# Mutating a minibinder against an Elizabethkingia DUF6705 protein

The target is a DUF6705 domain-containing protein from Elizabethkingia.

Target sequence, possibly a single domain: MKKLIFSIAIIFFGSYINAQTISLSQVPDQTPNGSYLKDIDNTLPLFTGTWTANFEGKQVTLNISDVIASHPRQILDTHYTSDVVFMRYSVKDANGNQLASTMNKTIANTNIISTFTSPDKNSVAFDYRGEECGIGEGFIILKKIDSNHIKWEYNSTGGLIDPTQCSDYSPNIKSYIPRTLDLTFTKQ

Starting minibinder sequence: MNNLIYSMLVRAIWYGESPKSTAKQLIKISKGDKKKLIKDVKEVIPHFSDESQIIIKEILEEIK

All structures and effects on binding here are computed, so they are plausible estimates rather than measurements.

## 1. Positions 2 and 15

With arginine in place of Asn2 and methionine in place of Tyr15, both on the binder's first helix, the mutant outperforms the starting design in silico. Asn2 rests against target Thr157 and hydrogen-bonds to its backbone, whereas arginine only grazes that loop. Methionine gives up tyrosine's hydrogen bonds to the backbones of target Leu24 and Thr117 but stays against Ser25, Gln26 and Pro119. These thinner contacts do not explain the gain, and neither mutation can be credited separately here. Both carry forward.

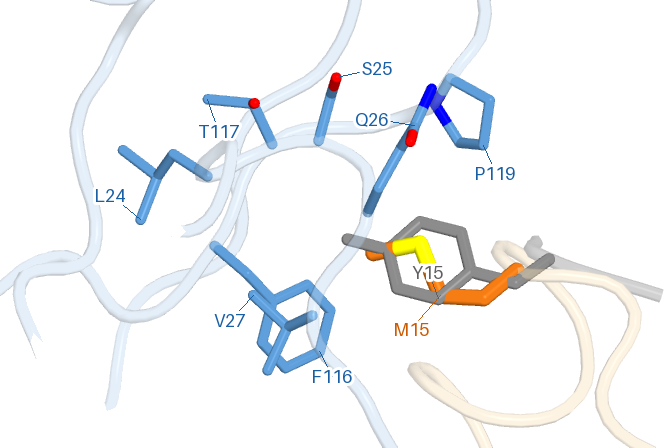
Methionine (orange) in place of Tyr15 (gray), with target residues in blue, including Ser25, Gln26 and Pro119. Here and below, any dashes link polar atoms that lie close in one sampled model; the text counts only contacts that most of the models share.

## 2. Positions 11 and 14

Tyrosine in place of Arg11 and leucine in place of Trp14, both on helix 1, greatly reduce predicted binding. In the best design so far, Arg11 lies along the target's Val27–Asp29 loop, and Trp14 covers a broad patch including target Phe116, Ala125 and Ile141. The mutant cannot be placed reliably on the target. Losing either the long cation or the large ring could be responsible, and both mutations are dropped.

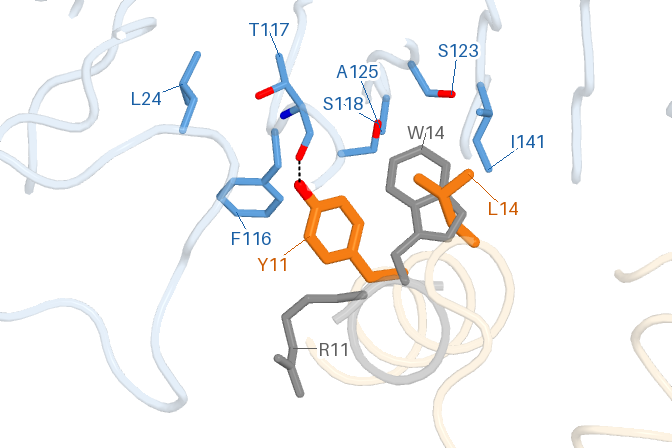
Leucine in place of Trp14 and tyrosine in place of Arg11, with target Phe116, Ala125 and Ile141.

## 3. Position 10

Leucine in place of Val10, in the middle of helix 1, is computed to be unfavorable. Both side chains sit against target Phe116, Phe139 and Ile141, so leucine reaches no new partner. The compact valine may simply fit this hydrophobic strand surface better, and it stays.

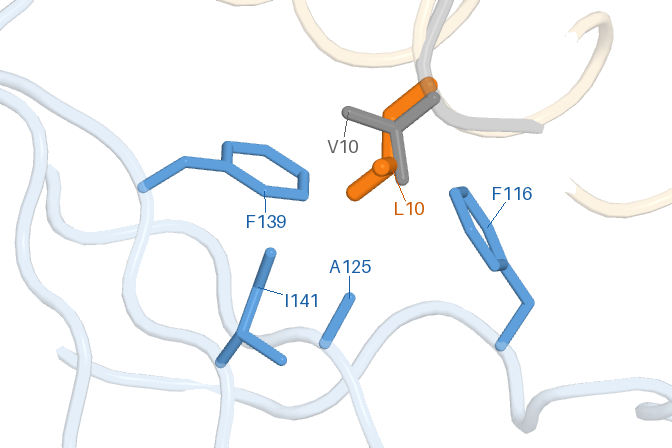
Leucine in place of Val10, beside target Phe116, Phe139 and Ile141.

## 4. Position 11

The mutant with isoleucine in place of Arg11 underperforms by a wide margin in silico. Arginine hydrogen-bonds to the backbone of target Val27 and touches Pro28, Asp29 and Phe116; with isoleucine, no dependable binding arrangement emerges. Together with the tyrosine in mutant 2, this suggests that the loop needs a flexible side chain with a positive tip. Arg11 is retained.

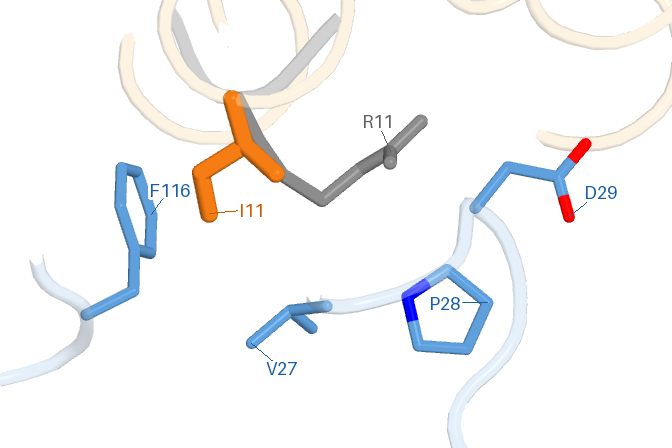
Isoleucine in place of Arg11, overlaid on the earlier design's pose near target Val27, Pro28, Asp29 and Phe116.

## 5. Positions 2 and 21

With serine in place of Arg2 and alanine in place of Ser21, predicted binding is reduced. Ser2 makes fuller contact with target Thr157 than arginine does. On helix 2, however, alanine lacks the hydroxyl through which Ser21 hydrogen-bonds to target Asp29. That loss is a plausible cause, although the two mutations are not separated. Neither is kept.

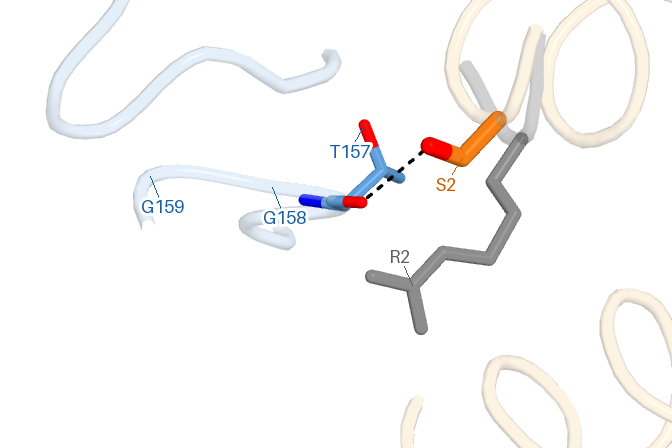
Serine in place of Arg2, next to target Thr157, Gly158 and Gly159.

## 6. Position 25

Lysine in place of Gln25, on helix 2, is computed to be strongly unfavorable. Glutamine leans on target Asp29, and lysine keeps that contact while adding a salt bridge, so the contacts do not account for the result. In general, an exposed ion pair need not repay the cost of shedding water. Gln25 remains.

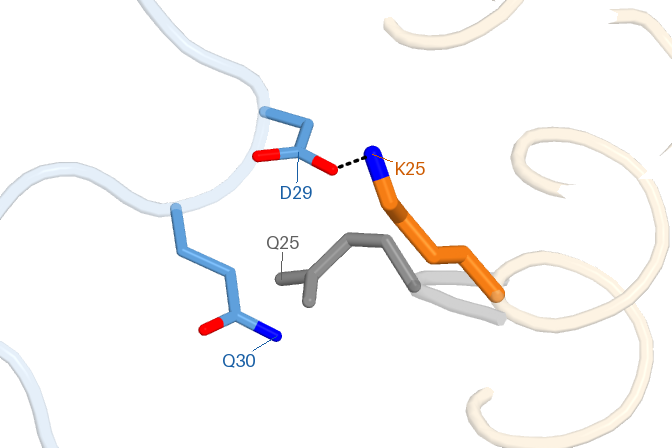
Lysine in place of Gln25, with target Asp29 and Gln30.

## 7. Position 11

Lysine in place of Arg11 improves predicted binding. Like arginine, it lies against target Val27 and Phe116, but its hydrogen bonding moves from the backbone of Val27 to those of Pro28 and Asp29. Elsewhere, binder Met15 gains contact with target Val27, and binder Gln25 leaves target Asp29. Lysine preserves the flexibility and charge that tyrosine and isoleucine lack, and its smaller tip may suit the loop's carbonyls better than arginine's. This mutant becomes the best design so far.

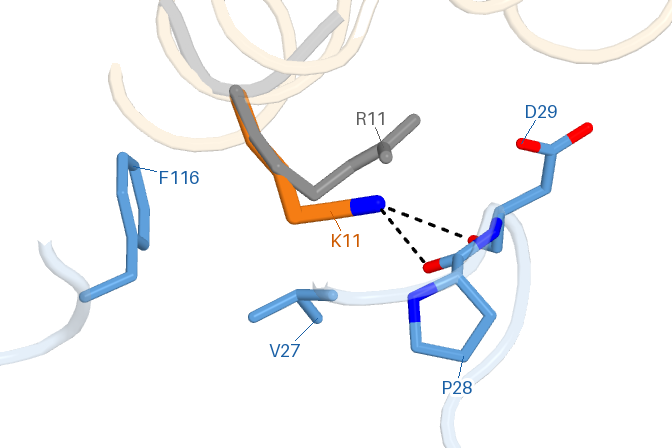
Lysine in place of Arg11, among target Val27, Pro28, Asp29 and Phe116.

## 8. Positions 2 and 7

Carrying asparagine in place of Arg2 and threonine in place of Ser7, this helix 1 mutant underperforms in silico. Position 2 meets target Thr157 either way. Threonine keeps serine's contact with target Phe139, reaches Phe116 and hydrogen-bonds to Asp127. Meanwhile, binder Asn3 loses its hydrogen bond to target Thr157. That loss might outweigh the additions, but the cause is unresolved, and both mutations are set aside.

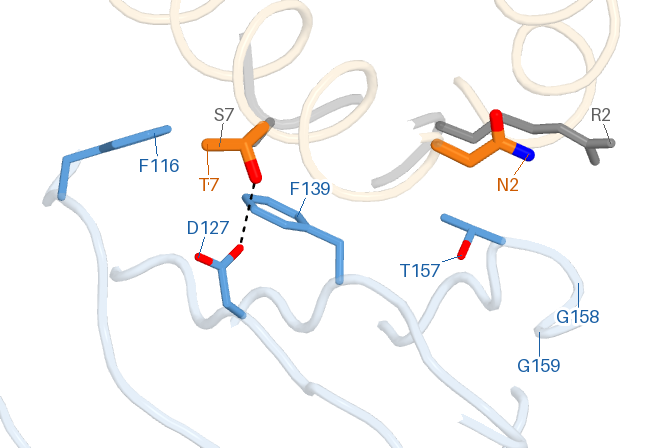
Threonine in place of Ser7 and asparagine in place of Arg2, with target Phe116, Asp127, Phe139 and Thr157.

## 9. Position 15

With tyrosine in place of Met15, restoring the starting residue, predicted binding is sharply reduced. Methionine nestles against target Ser25, Gln26, Val27, Phe116 and Pro119. Tyrosine recovers its hydrogen bonds to the backbones of target Leu24 and Thr117 but misses Phe116. A pliable nonpolar chain may therefore be worth more here than those bonds. This single reversal supports a role for methionine in the gain of mutant 1, and Met15 stays.

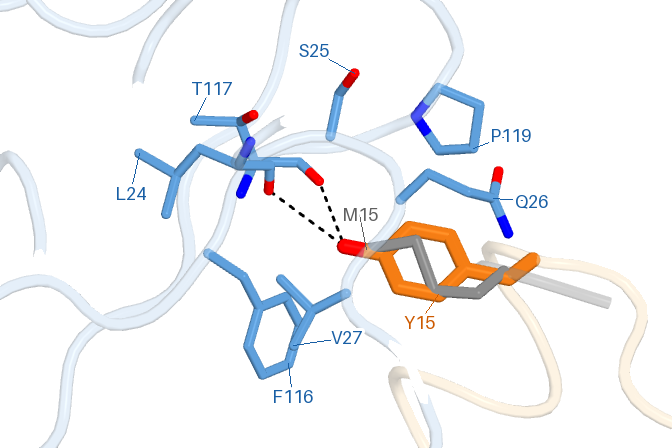
Tyrosine in place of Met15, with target Leu24 to Val27, Phe116, Thr117 and Pro119.

## 10. Positions 2 and 4

The combination of proline in place of Arg2 and isoleucine in place of Leu4, at the start of helix 1, is computed to be unfavorable. Proline touches target Thr157 as arginine does, and isoleucine, like leucine, only brushes target Ile75. Such similar contacts leave the decline unexplained. The best design so far is unchanged.

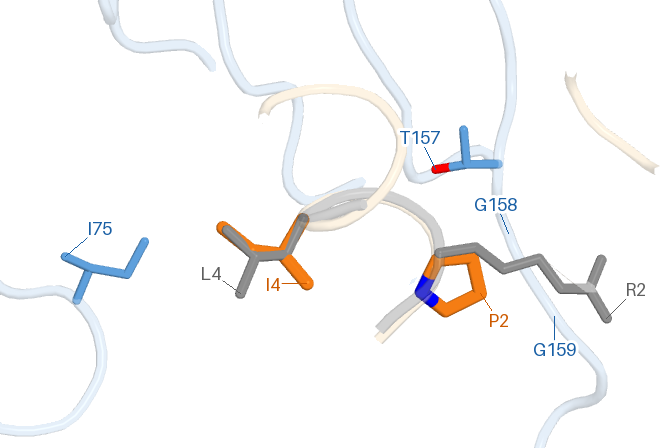
Proline in place of Arg2 and isoleucine in place of Leu4, near target Thr157 and Ile75.

## 11. Position 21

Aspartate in place of Ser21 makes the design underperform severely in silico. The serine hydrogen bond to target Asp29 gives way to a close approach between negative charges. Repulsion is the likely cost, and new contacts from binder Glu17 and Gln25 to the same loop do not compensate. The alanine in mutant 5 also fits a preference for a hydrogen-bond donor here, and Ser21 is kept.

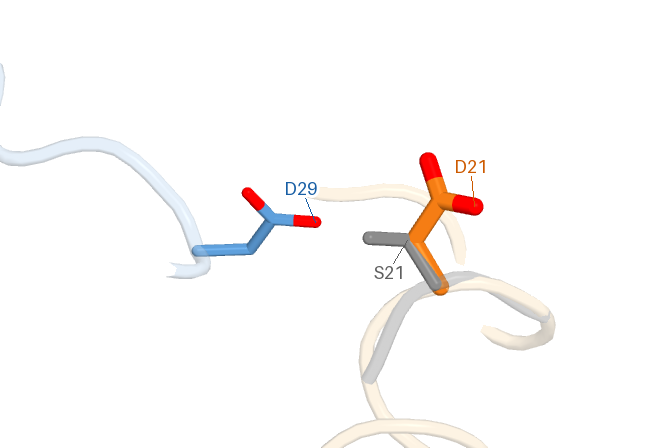
Aspartate in place of Ser21, beside target Asp29.

## 12. Positions 44 and 47

Helix 3 receives leucine in place of Val44 and leucine in place of His47, and predicted binding is improved. Val44 has no consistent contact with the target, whereas the longer leucine reaches target Thr157. Leu47 loses histidine's hydrogen bond to target Asn155 but still rests against it. Binder Ser21 and Gln25 also settle against target Asp29 and Gln30, respectively. Wider nonpolar coverage may explain the gain, though each leucine's share is unknown. Both carry forward.

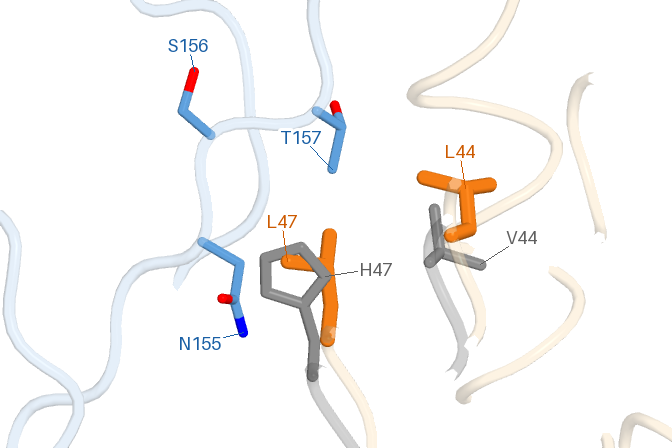
Leucines in place of His47 and Val44, facing target Asn155, Ser156 and Thr157.

## 13. Position 3

Aspartate in place of Asn3, early in helix 1, is computed to be highly unfavorable. Asparagine sits against target Glu137 and Gly138, hydrogen-bonding to the Gly138 backbone and to Thr157. Aspartate has nearly the same shape, but it loses these bonds and brings a negative charge close to target Asp127 and Glu137. This acidic patch probably repels it. Asn3 is retained.

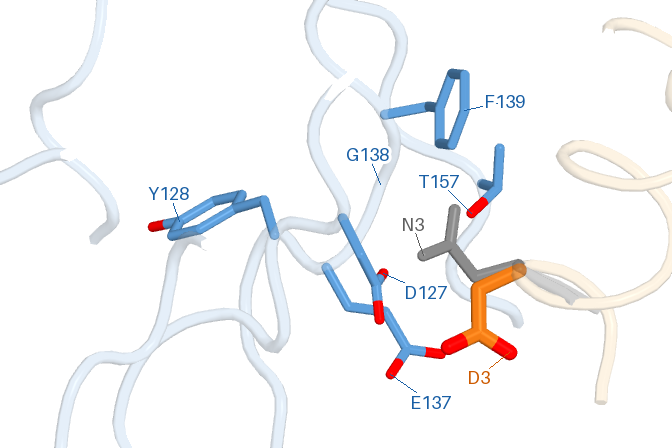
Aspartate in place of Asn3, with target Asp127, Glu137, Gly138 and Thr157.

## 14. Position 14

With glutamine in place of Trp14, predicted binding is greatly reduced. Tryptophan spans target Phe116, Thr117, Ser118, Ser123, Ala125 and Ile141, and without it the binder's placement becomes uncertain. As with the leucine in mutant 2, a smaller side chain presumably cannot cover the surface that the indole ring does. Trp14 stays.

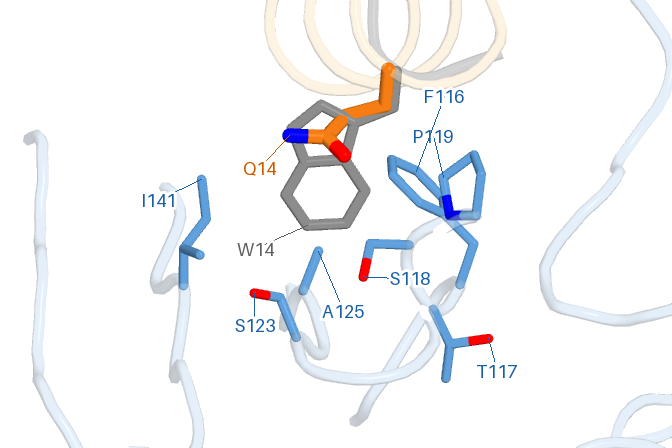
Glutamine in place of Trp14, superimposed on the earlier design's pose near target Phe116, Ser123, Ala125 and Ile141.

## 15. Positions 29 and 47

A mutant with leucine in place of Ile29 and aspartate in place of Leu47 heavily underperforms in silico. On helix 2, Leu29 preserves the contact with target Leu76. On helix 3, Asp47 only skims target Asn155, where leucine makes firmer contact. Binder Leu4 also parts from target Ile75. The short, charged aspartate is the likelier cause, but it is not tested alone. Both mutations are discarded.

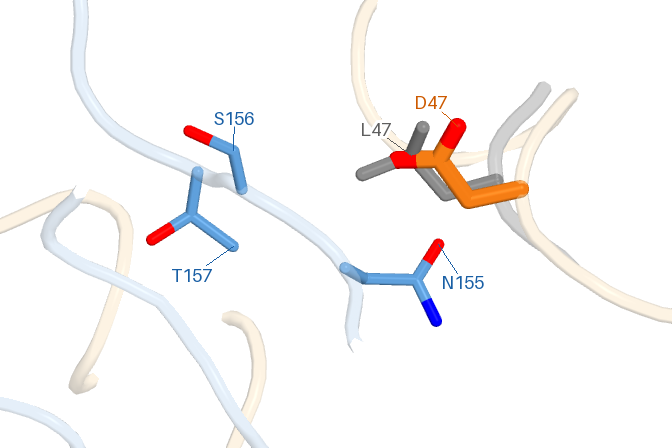
Aspartate in place of Leu47, near target Asn155, Ser156 and Thr157.

## 16. Positions 3 and 7

Valine in place of Asn3, together with phenylalanine in place of Ser7, is computed to be very unfavorable. Valine forfeits asparagine's hydrogen bonds and makes no lasting contact. Phenylalanine extends beyond target Phe139 to Phe116, Ala125 and Ile141, but the binder shifts: its Leu4, Lys11 and Met15 lose target Ile75, Val27 and Pro119, respectively. The missing polar anchor, crowding by the ring, or both may be responsible. Neither mutation is kept.

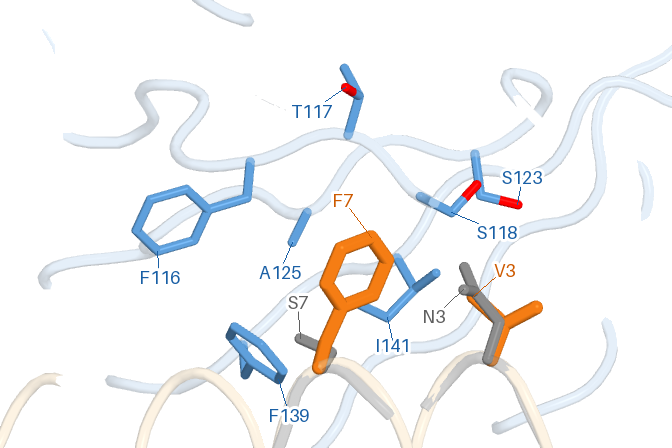
Valine in place of Asn3 and phenylalanine in place of Ser7, with the old binder overlaid on the new pose near target Phe116, Ala125, Phe139 and Ile141.

## The resulting design

Mutant 12 is the best overall and far outperforms the starting design in silico, with a confidently predicted interface. It differs from the start by Arg2, Lys11, Met15, Leu44 and Leu47.

Final sequence: MRNLIYSMLVKAIWMGESPKSTAKQLIKISKGDKKKLIKDVKELIPLFSDESQIIIKEILEEIK

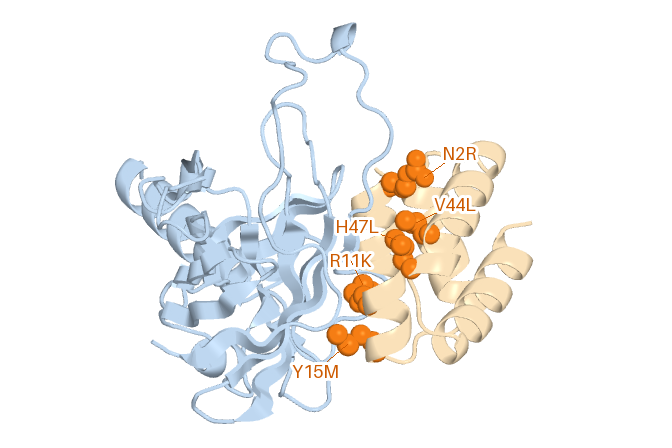
The final complex, with the target pale blue, the binder pale orange and side chains that differ from the start as orange spheres.

## What the predictions favor

Binder helix 1 carries most of the modelled interface. Over the target's hydrophobic patch of Phe116, Ala125, Phe139 and Ile141, the predictions favor a large aromatic tryptophan at position 14 and a compact valine at 10. Along the target's Ser25–Asp29 loop, they favor a flexible cation at 11, lysine more than arginine, and methionine over tyrosine at 15. Near the target's acidic residues, they favor neutral hydrogen-bonding side chains: asparagine at 3 and serine at 21.

Other preferences rest on paired mutations and are less certain. These are leucines at binder positions 44 and 47 against target Thr157 and Asn155, a small serine at 7, and arginine at 2.

The predictions argue against negative charge near target Asp29, Asp127 or Glu137, against shrinking binder Trp14, and against a hydrophobic replacement at position 11. They also caution against adding polar bonds for their own sake, since tyrosine's hydrogen bonds at 15 and lysine's salt bridge at 25 each come with much weaker predicted binding.